Engineer: The target is a DUF4351 domain-containing protein from an unclassified Synechocystis, or possibly one domain of it: MLQGIERGQKSLLLKQIRHRFGELNAVNLSRIDILTVPQLEQLGEVLLDCSDFAELEQWLAAQSETPERKI

The starting binder is a nanobody, numbered sequentially along its chain: QVQLQESGGGLVQPGGSLRLSCAASGTDFDLDLVGWYRQAPGKERELVASIEDGGSTSYAESVEGRFTISRDNVKNTLYLQMNSLKPEDTAMYYCRDILQGSWGQGTQVTVSS

This is the structural model for those sequences.
Amino acid sequence: MLQGIERGQKSLLLKQIRHRFGELNAVNLSRIDILTVPQLEQLGEVLLDCSDFAELEQWLAAQSETPERKI
Amino acid sequence: QVQLQESGGGLVQPGGSLRLSCAASGTDFDLDLVGWYRQAPGKERELVASIEDGGSTSYAESVEGRFTISRDNVKNTLYLQMNSLKPEDTAMYYCRDILQGSWGQGTQVTVSS
Repeated sequence: MLQGIERGQKSLLLKQIRHRFGELNAVNLSRIDILTVPQLEQLGEVLLDCSDFAELEQWLAAQSETPERKI
Repeated sequence: QVQLQESGGGLVQPGGSLRLSCAASGTDFDLDLVGWYRQAPGKERELVASIEDGGSTSYAESVEGRFTISRDNVKNTLYLQMNSLKPEDTAMYYCRDILQGSWGQGTQVTVSS
């Protein structure tokens, strides 16, 4: 069940990002790949609020520097 | 449950080539976005290459021009062709179904000068 929810959230968010900003490079794709479910929910909110890709990229980088939910 | 099985690793000299394979099996798997990660000793895993079901690819800067990701949709198999190998490519290479979050057990690649 959690895998299905995570898969659906990640898939939709990636489509939205691609539509709005174009293709992701490997670094940013890997940053999204490792996000937890709460972080994916936050990404959804960030996408609604951000003005450009630079803001999104800064948010992604910040999440990768402090991975609090490895397990 | 999806199962991922990597193969094709080994010991090669610098400048050599290897082709890694990842066979996907099981039920309810999704190959819409798949890729290869690698992890060198003492380092974090890094995404090396990815490919979407539409064929769009992405590569880490350190391997671009040397590595090529591809897939065989009939066999449900992901490939990584690695050319011009360098000692810094030494790592455990993992297949990943990025959307489902699945990992394989890994295949070791060692490039020894």

Analyst: All structures and binding outcomes here are computed estimates, and none has been measured.

Engineer: Would changing the binder's leucine 99 to tyrosine leave binding unaffected?

Analyst: No, predicted binding drops. Leu99, in CDR3, rests against the target's Lys10 and Ser11. Tyrosine keeps Ser11 but trades Lys10 for Leu14, and new contacts elsewhere don't compensate. The ring may fit this helix surface less well than a compact, branched side chain.

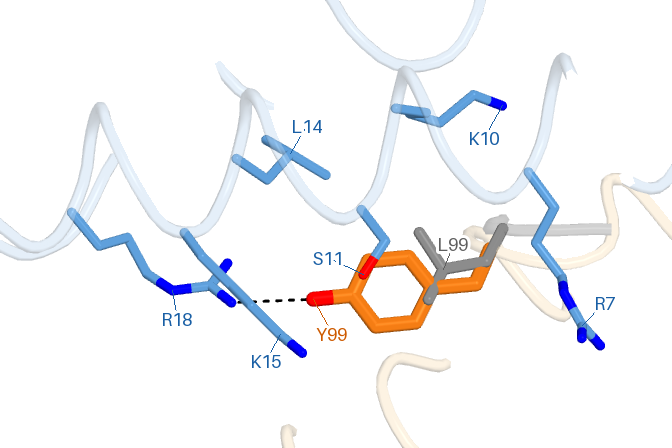
Leucine 99 to tyrosine near target Lys10, Ser11 and Leu14, with the old side chain gray, the new one orange and target residues blue. Throughout, dashed lines are the polar contacts of just the one model drawn; only those that persist from model to model count as bonds in the text.

Engineer: Does isoleucine 98 to aspartate gain or lose affinity?

Analyst: It loses a great deal of predicted affinity. Ile98, also in CDR3, lies against the target's Asp33 and hydrogen-bonds through its backbone to the target's Lys10. With aspartate, no reliable binding arrangement emerges, plausibly because it puts one negative charge beside another.

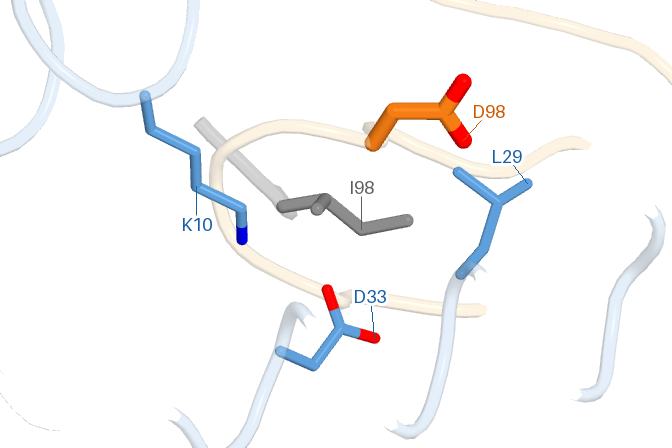
Isoleucine 98 to aspartate, with target Lys10, Leu29 and Asp33.

Engineer: Judge serine 50 to glutamine: does binding drop?

Analyst: Yes, the prediction falls steeply. Ser50, in CDR2, only grazes the target's Leu29, yet the glutamine design can't be placed on the target with confidence. There may be no room for a longer side chain.

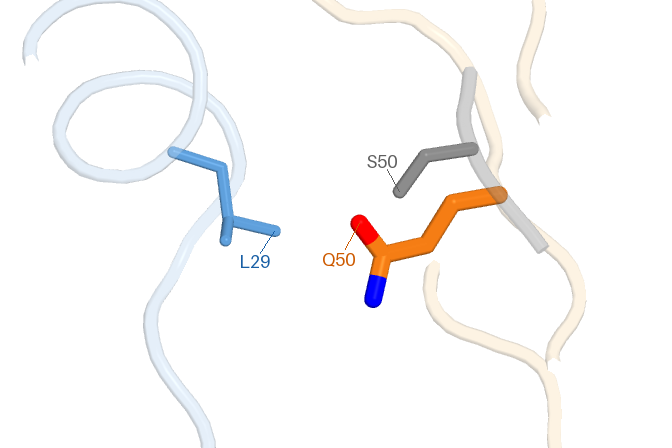
Serine 50 to glutamine, with target Leu29.

Engineer: Would I regret ordering aspartate 28 to glutamate?

Analyst: Not really; predicted binding is about the same. Asp28, in CDR1, just brushes the target's Arg7, and glutamate makes no lasting contact. The starting sequence remains the working design.

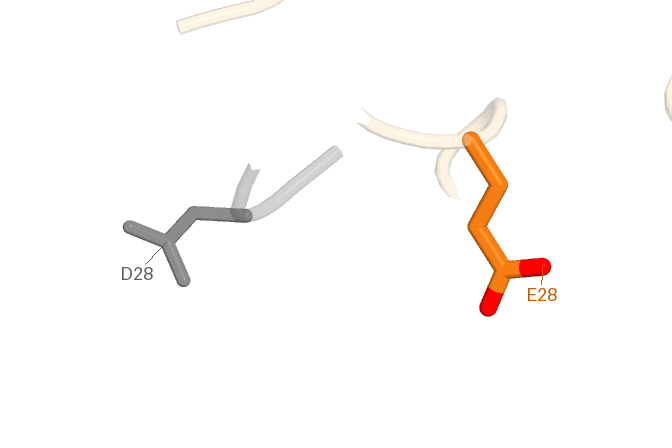
Aspartate 28 to glutamate, with the old binder laid onto the new pose and no target residue close enough to draw.

Engineer: Is binding also unaffected by aspartate 28 to glutamine?

Analyst: Yes, essentially, in the prediction. Glutamine doesn't engage the target either, and the binder's Gln100 loses its contact with the target's Arg7. The negative charge at position 28 seems dispensable.

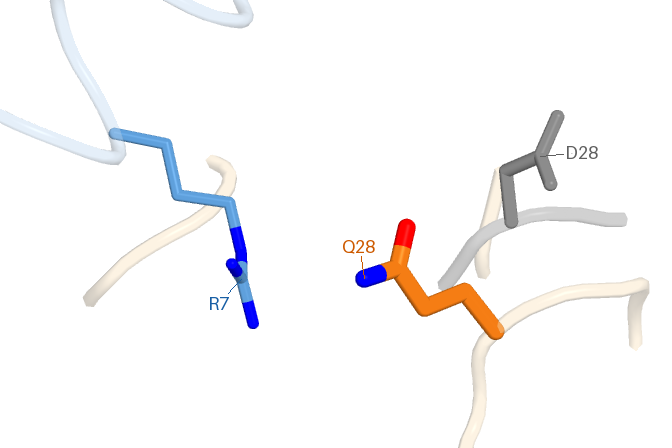
Aspartate 28 to glutamine, with target Arg7.

Engineer: Is serine 56 to alanine a gain or a loss?

Analyst: Neither, as modelled. Both side chains at this CDR2 position only skim the target's Glu23, so the hydroxyl apparently adds little. A new backbone hydrogen bond from the binder's Gln100 to the target's Gln3 brings no clear benefit.

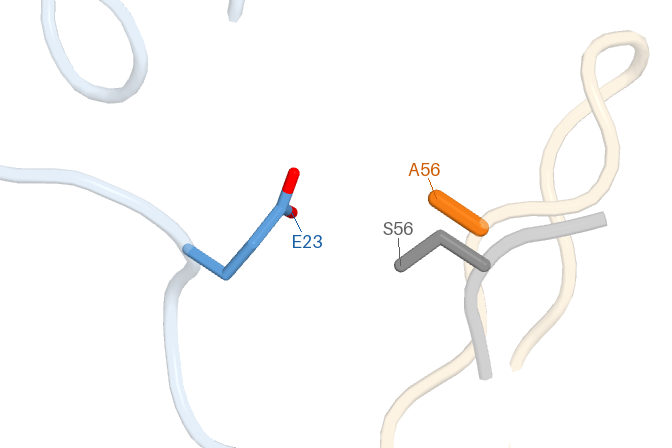
Serine 56 to alanine, with target Glu23.

Engineer: Does binding fall with leucine 99 to lysine?

Analyst: Yes, it is predicted to fall. Lysine touches and hydrogen-bonds to the target's Ser11 but gives up the Lys10 contact. A positive charge is probably unwelcome near the target's Arg7 and Lys10, although tyrosine's result suggests that shape matters too.

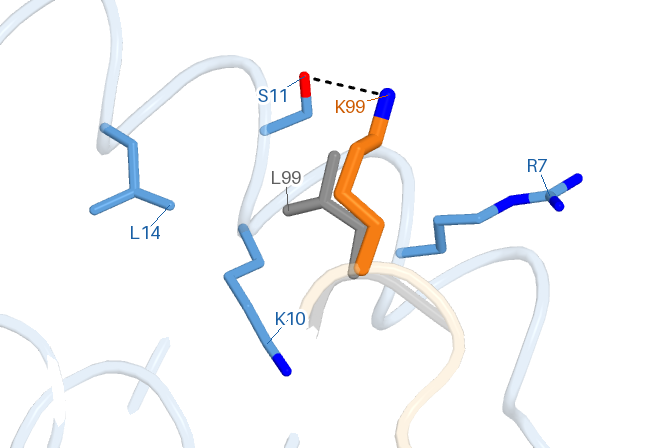
Leucine 99 to lysine, with target Arg7, Lys10, Ser11 and Leu14.

Engineer: Would leucine 33 to arginine be a regrettable order?

Analyst: Probably; computed binding gets worse. The binder's Leu33, in CDR1, sits against the target's Leu29. Arginine keeps that contact and forms a salt bridge with the target's Glu23, but comes close to its positively charged Arg18. Polar contacts appear elsewhere, while the binder's Ile98 loses its backbone bond to Lys10. The repulsion and rearrangement may outweigh the gains.

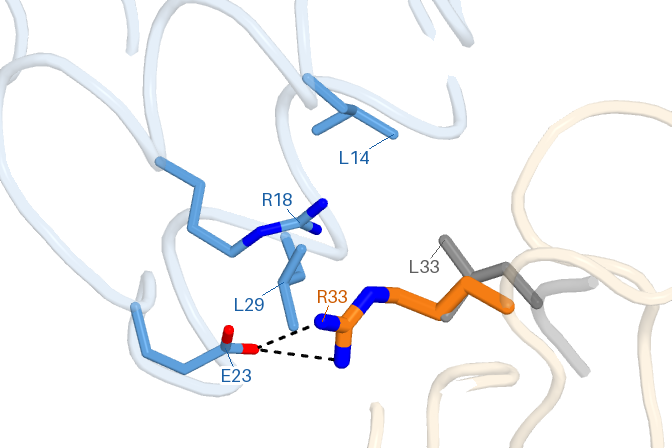
Leucine 33 to arginine, with target Leu14, Arg18, Glu23 and Leu29.

Engineer: Would leucine 33 to tyrosine leave binding as it is?

Analyst: No, predicted binding rises. Tyrosine touches the target's Leu14 as well as Leu29, and a flat, uncharged ring plausibly covers this hydrophobic patch better. Elsewhere, the binder's Gln1 meets the target's Met1, Arg96 hydrogen-bonds to the backbone of the target's Asp33, and Gln100 bonds backbone to backbone with the target's Leu2. The binder's Leu99 slips off Lys10. This becomes the working design.

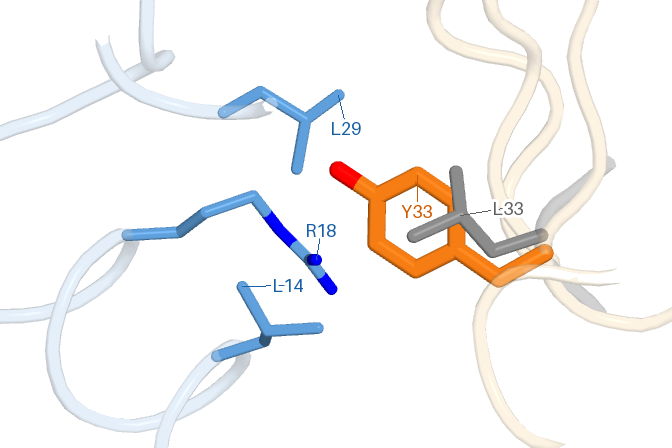
Leucine 33 to tyrosine, with target Leu14, Arg18 and Leu29.

Engineer: With Tyr33 in place, does leucine 99 to asparagine gain or lose affinity?

Analyst: It loses heavily in the prediction. Leu99 now lies against the target's Arg7 and Ser11, and asparagine keeps only Arg7. The three contacts that arrived elsewhere with Tyr33 also vanish. A small polar amide seems a poor replacement for leucine's hydrophobic surface.

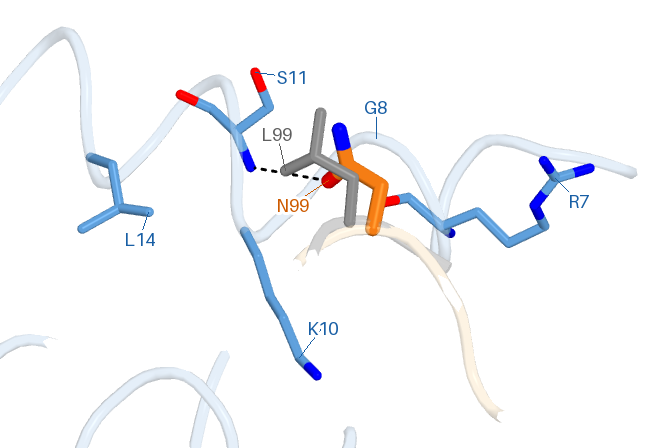
Leucine 99 to asparagine, with target Arg7, Lys10, Ser11 and Leu14.

Engineer: Judge the binder's phenylalanine 29 to leucine: does binding drop?

Analyst: Yes, modelled binding drops. Neither side chain at this CDR1 position stays in touch with the target, so direct contacts don't explain it. The binder's Gln1 and Gln100 lose their links to the target's Met1 and Leu2. Phenylalanine may support the loop's shape from within.

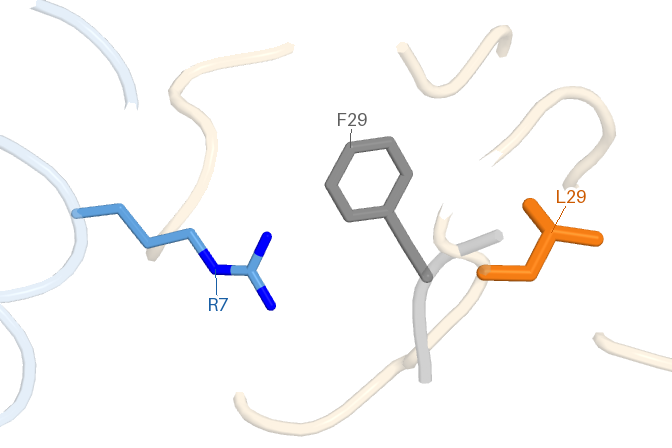
Phenylalanine 29 to leucine, with target Arg7.

Engineer: Would I regret leucine 99 to lysine in the Tyr33 background?

Analyst: Probably; predicted binding is much worse. Leucine's contacts with the target's Arg7 and Ser11 give way to no dependable arrangement at all. That again suggests lysine is ill suited to this positively charged helix.

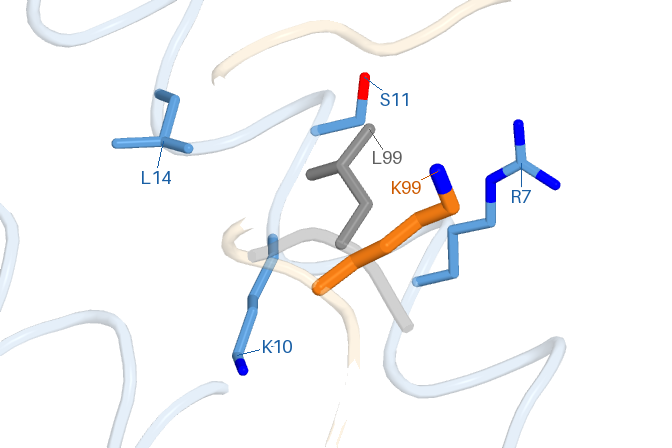
Leucine 99 to lysine in the Tyr33 background, with target Arg7, Lys10, Ser11 and Leu14.

Engineer: Is it true that tyrosine 33 to histidine leaves binding unaffected?

Analyst: Yes, it is expected to be essentially unchanged. Histidine keeps the target's Leu29 but not Leu14, and the binder's links to the target's Met1 and Leu2 disappear. None of those lost contacts looks essential, so a ring against Leu29 may be what counts. Tyr33 stays in the working design.

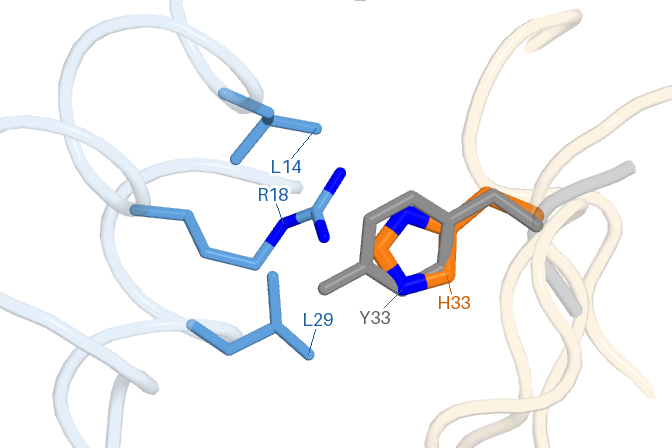
Tyrosine 33 to histidine, with target Leu14, Arg18 and Leu29.

Engineer: Does serine 58 to isoleucine gain or lose against the working design?

Analyst: It gains predicted affinity. In the working design, Ser58 of CDR2 hydrogen-bonds to the backbone of the target's Leu24. Isoleucine instead nestles against Leu24, Asn25 and Ala26, where a loop runs into a helix. That broader nonpolar contact probably outweighs the hydrogen bond, even though the binder's Leu47 leaves the target's Ser30 and its Leu99 leaves Arg7. The working design now carries Tyr33 and Ile58.

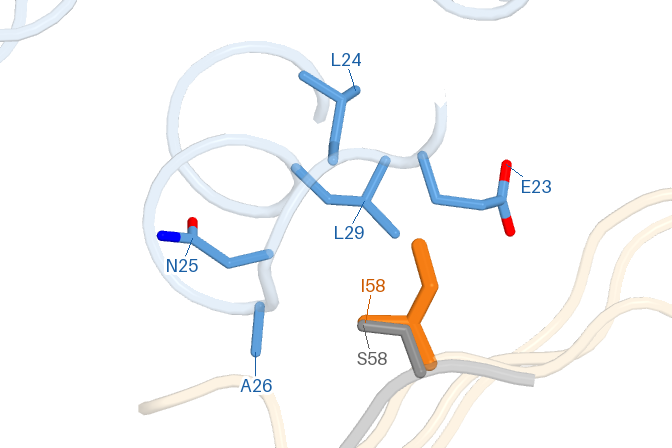
Serine 58 to isoleucine, with target Leu24, Asn25 and Ala26.

Engineer: Does valine 34 to methionine lower binding?

Analyst: No, it holds steady in the prediction. Neither residue at this CDR1 position makes a consistent contact with the target. The side chain probably faces the nanobody's core, which appears to tolerate either.

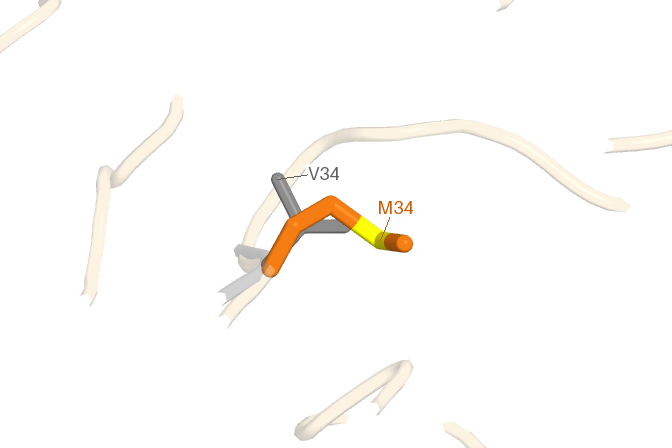
Valine 34 to methionine, with no target residue close enough to draw.

Engineer: Is serine 56 to glutamine a substitution I'd regret?

Analyst: Not really; computed binding hardly moves. Ser56 now hydrogen-bonds to the target's Glu23, whereas glutamine only grazes it. As with alanine earlier, the hydroxyl seems to be worth little, perhaps because water competes for the same partner.

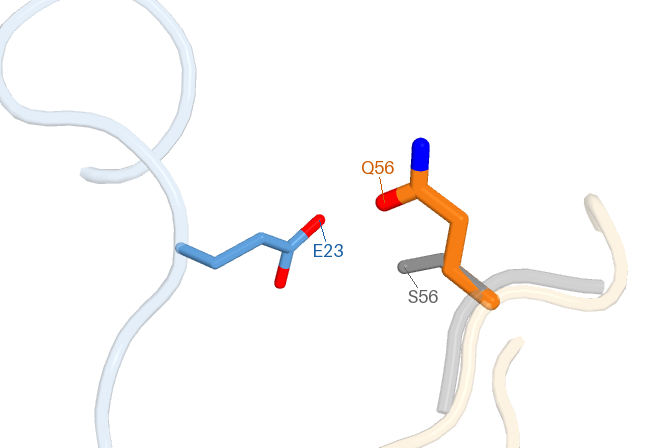
Serine 56 to glutamine, with target Glu23.

Engineer: Would glutamate 52 to aspartate leave binding unaffected?

Analyst: Yes, the prediction is much the same. Glu52, in CDR2, leans against the target's Arg18, and the shorter aspartate forms a salt bridge with it. Both keep a negative charge beside the arginine, which may be why they perform alike.

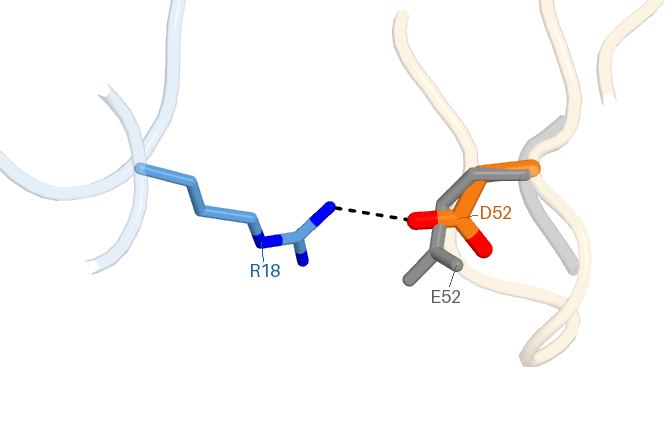
Glutamate 52 to aspartate, with target Arg18.

Engineer: Does glutamine 100 to valine gain affinity or lose it?

Analyst: Neither, by the prediction. Valine preserves this CDR3 position's contact with the target's Arg7 but loses the backbone hydrogen bond to its Leu2, which again looks dispensable. The working design is unchanged.

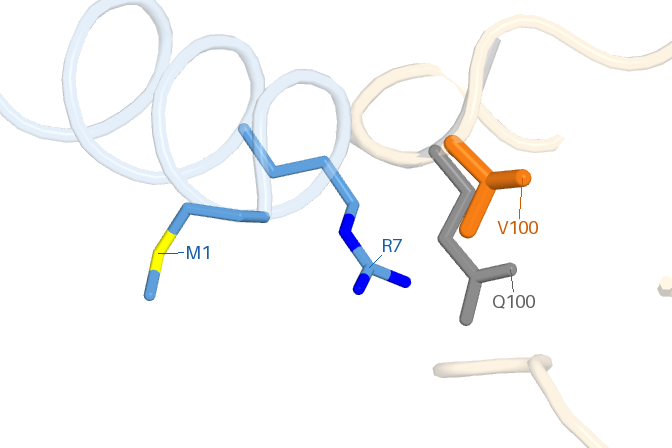
Glutamine 100 to valine, with target Met1 and Arg7.

Engineer: Which design comes out best overall?

Analyst: The one combining leucine 33 to tyrosine and serine 58 to isoleucine. It is predicted to bind far better than the starting nanobody, though confidence in its modelled interface is only moderate.

Its sequence is: QVQLQESGGGLVQPGGSLRLSCAASGTDFDLDYVGWYRQAPGKERELVASIEDGGSTIYAESVEGRFTISRDNVKNTLYLQMNSLKPEDTAMYYCRDILQGSWGQGTQVTVSS

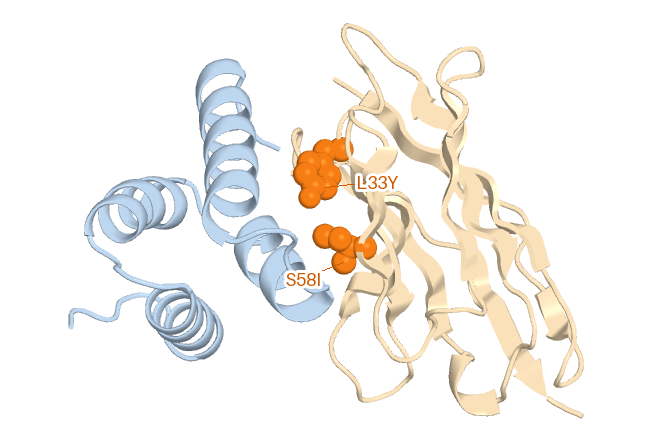
The whole final complex, with the target pale blue, the binder pale orange and the substituted side chains, Tyr33 and Ile58, as orange spheres.

Engineer: What does this target want from a binder?

Analyst: The predictions favor nonpolar coverage of the patch around the target's Leu24, Ala26 and Leu29. That means a ring at binder position 33, either tyrosine or histidine, and a branched hydrophobic side chain such as isoleucine at 58. In CDR3, they favor keeping Ile98 against the target's Asp33 and Leu99 against its Lys10 and Ser11. They also favor the binder's small Ser50 and its Phe29, despite little or no direct contact.

The binder's Tyr37 and Arg96 bond to the target's Asp33, and its Leu47 meets Ala26 and Leu29, but these were never varied, so their importance is untested. Either acid serves at position 52, opposite the target's Arg18, and positions 28, 34, 56 and 100 tolerate the substitutions tried without improving.

The predictions argue against arginine at 33, glutamine at 50, aspartate at 98, and tyrosine, asparagine or lysine at 99. Here, an added salt bridge or hydrogen bond doesn't appear to make up for a poor fit or a nearby like charge.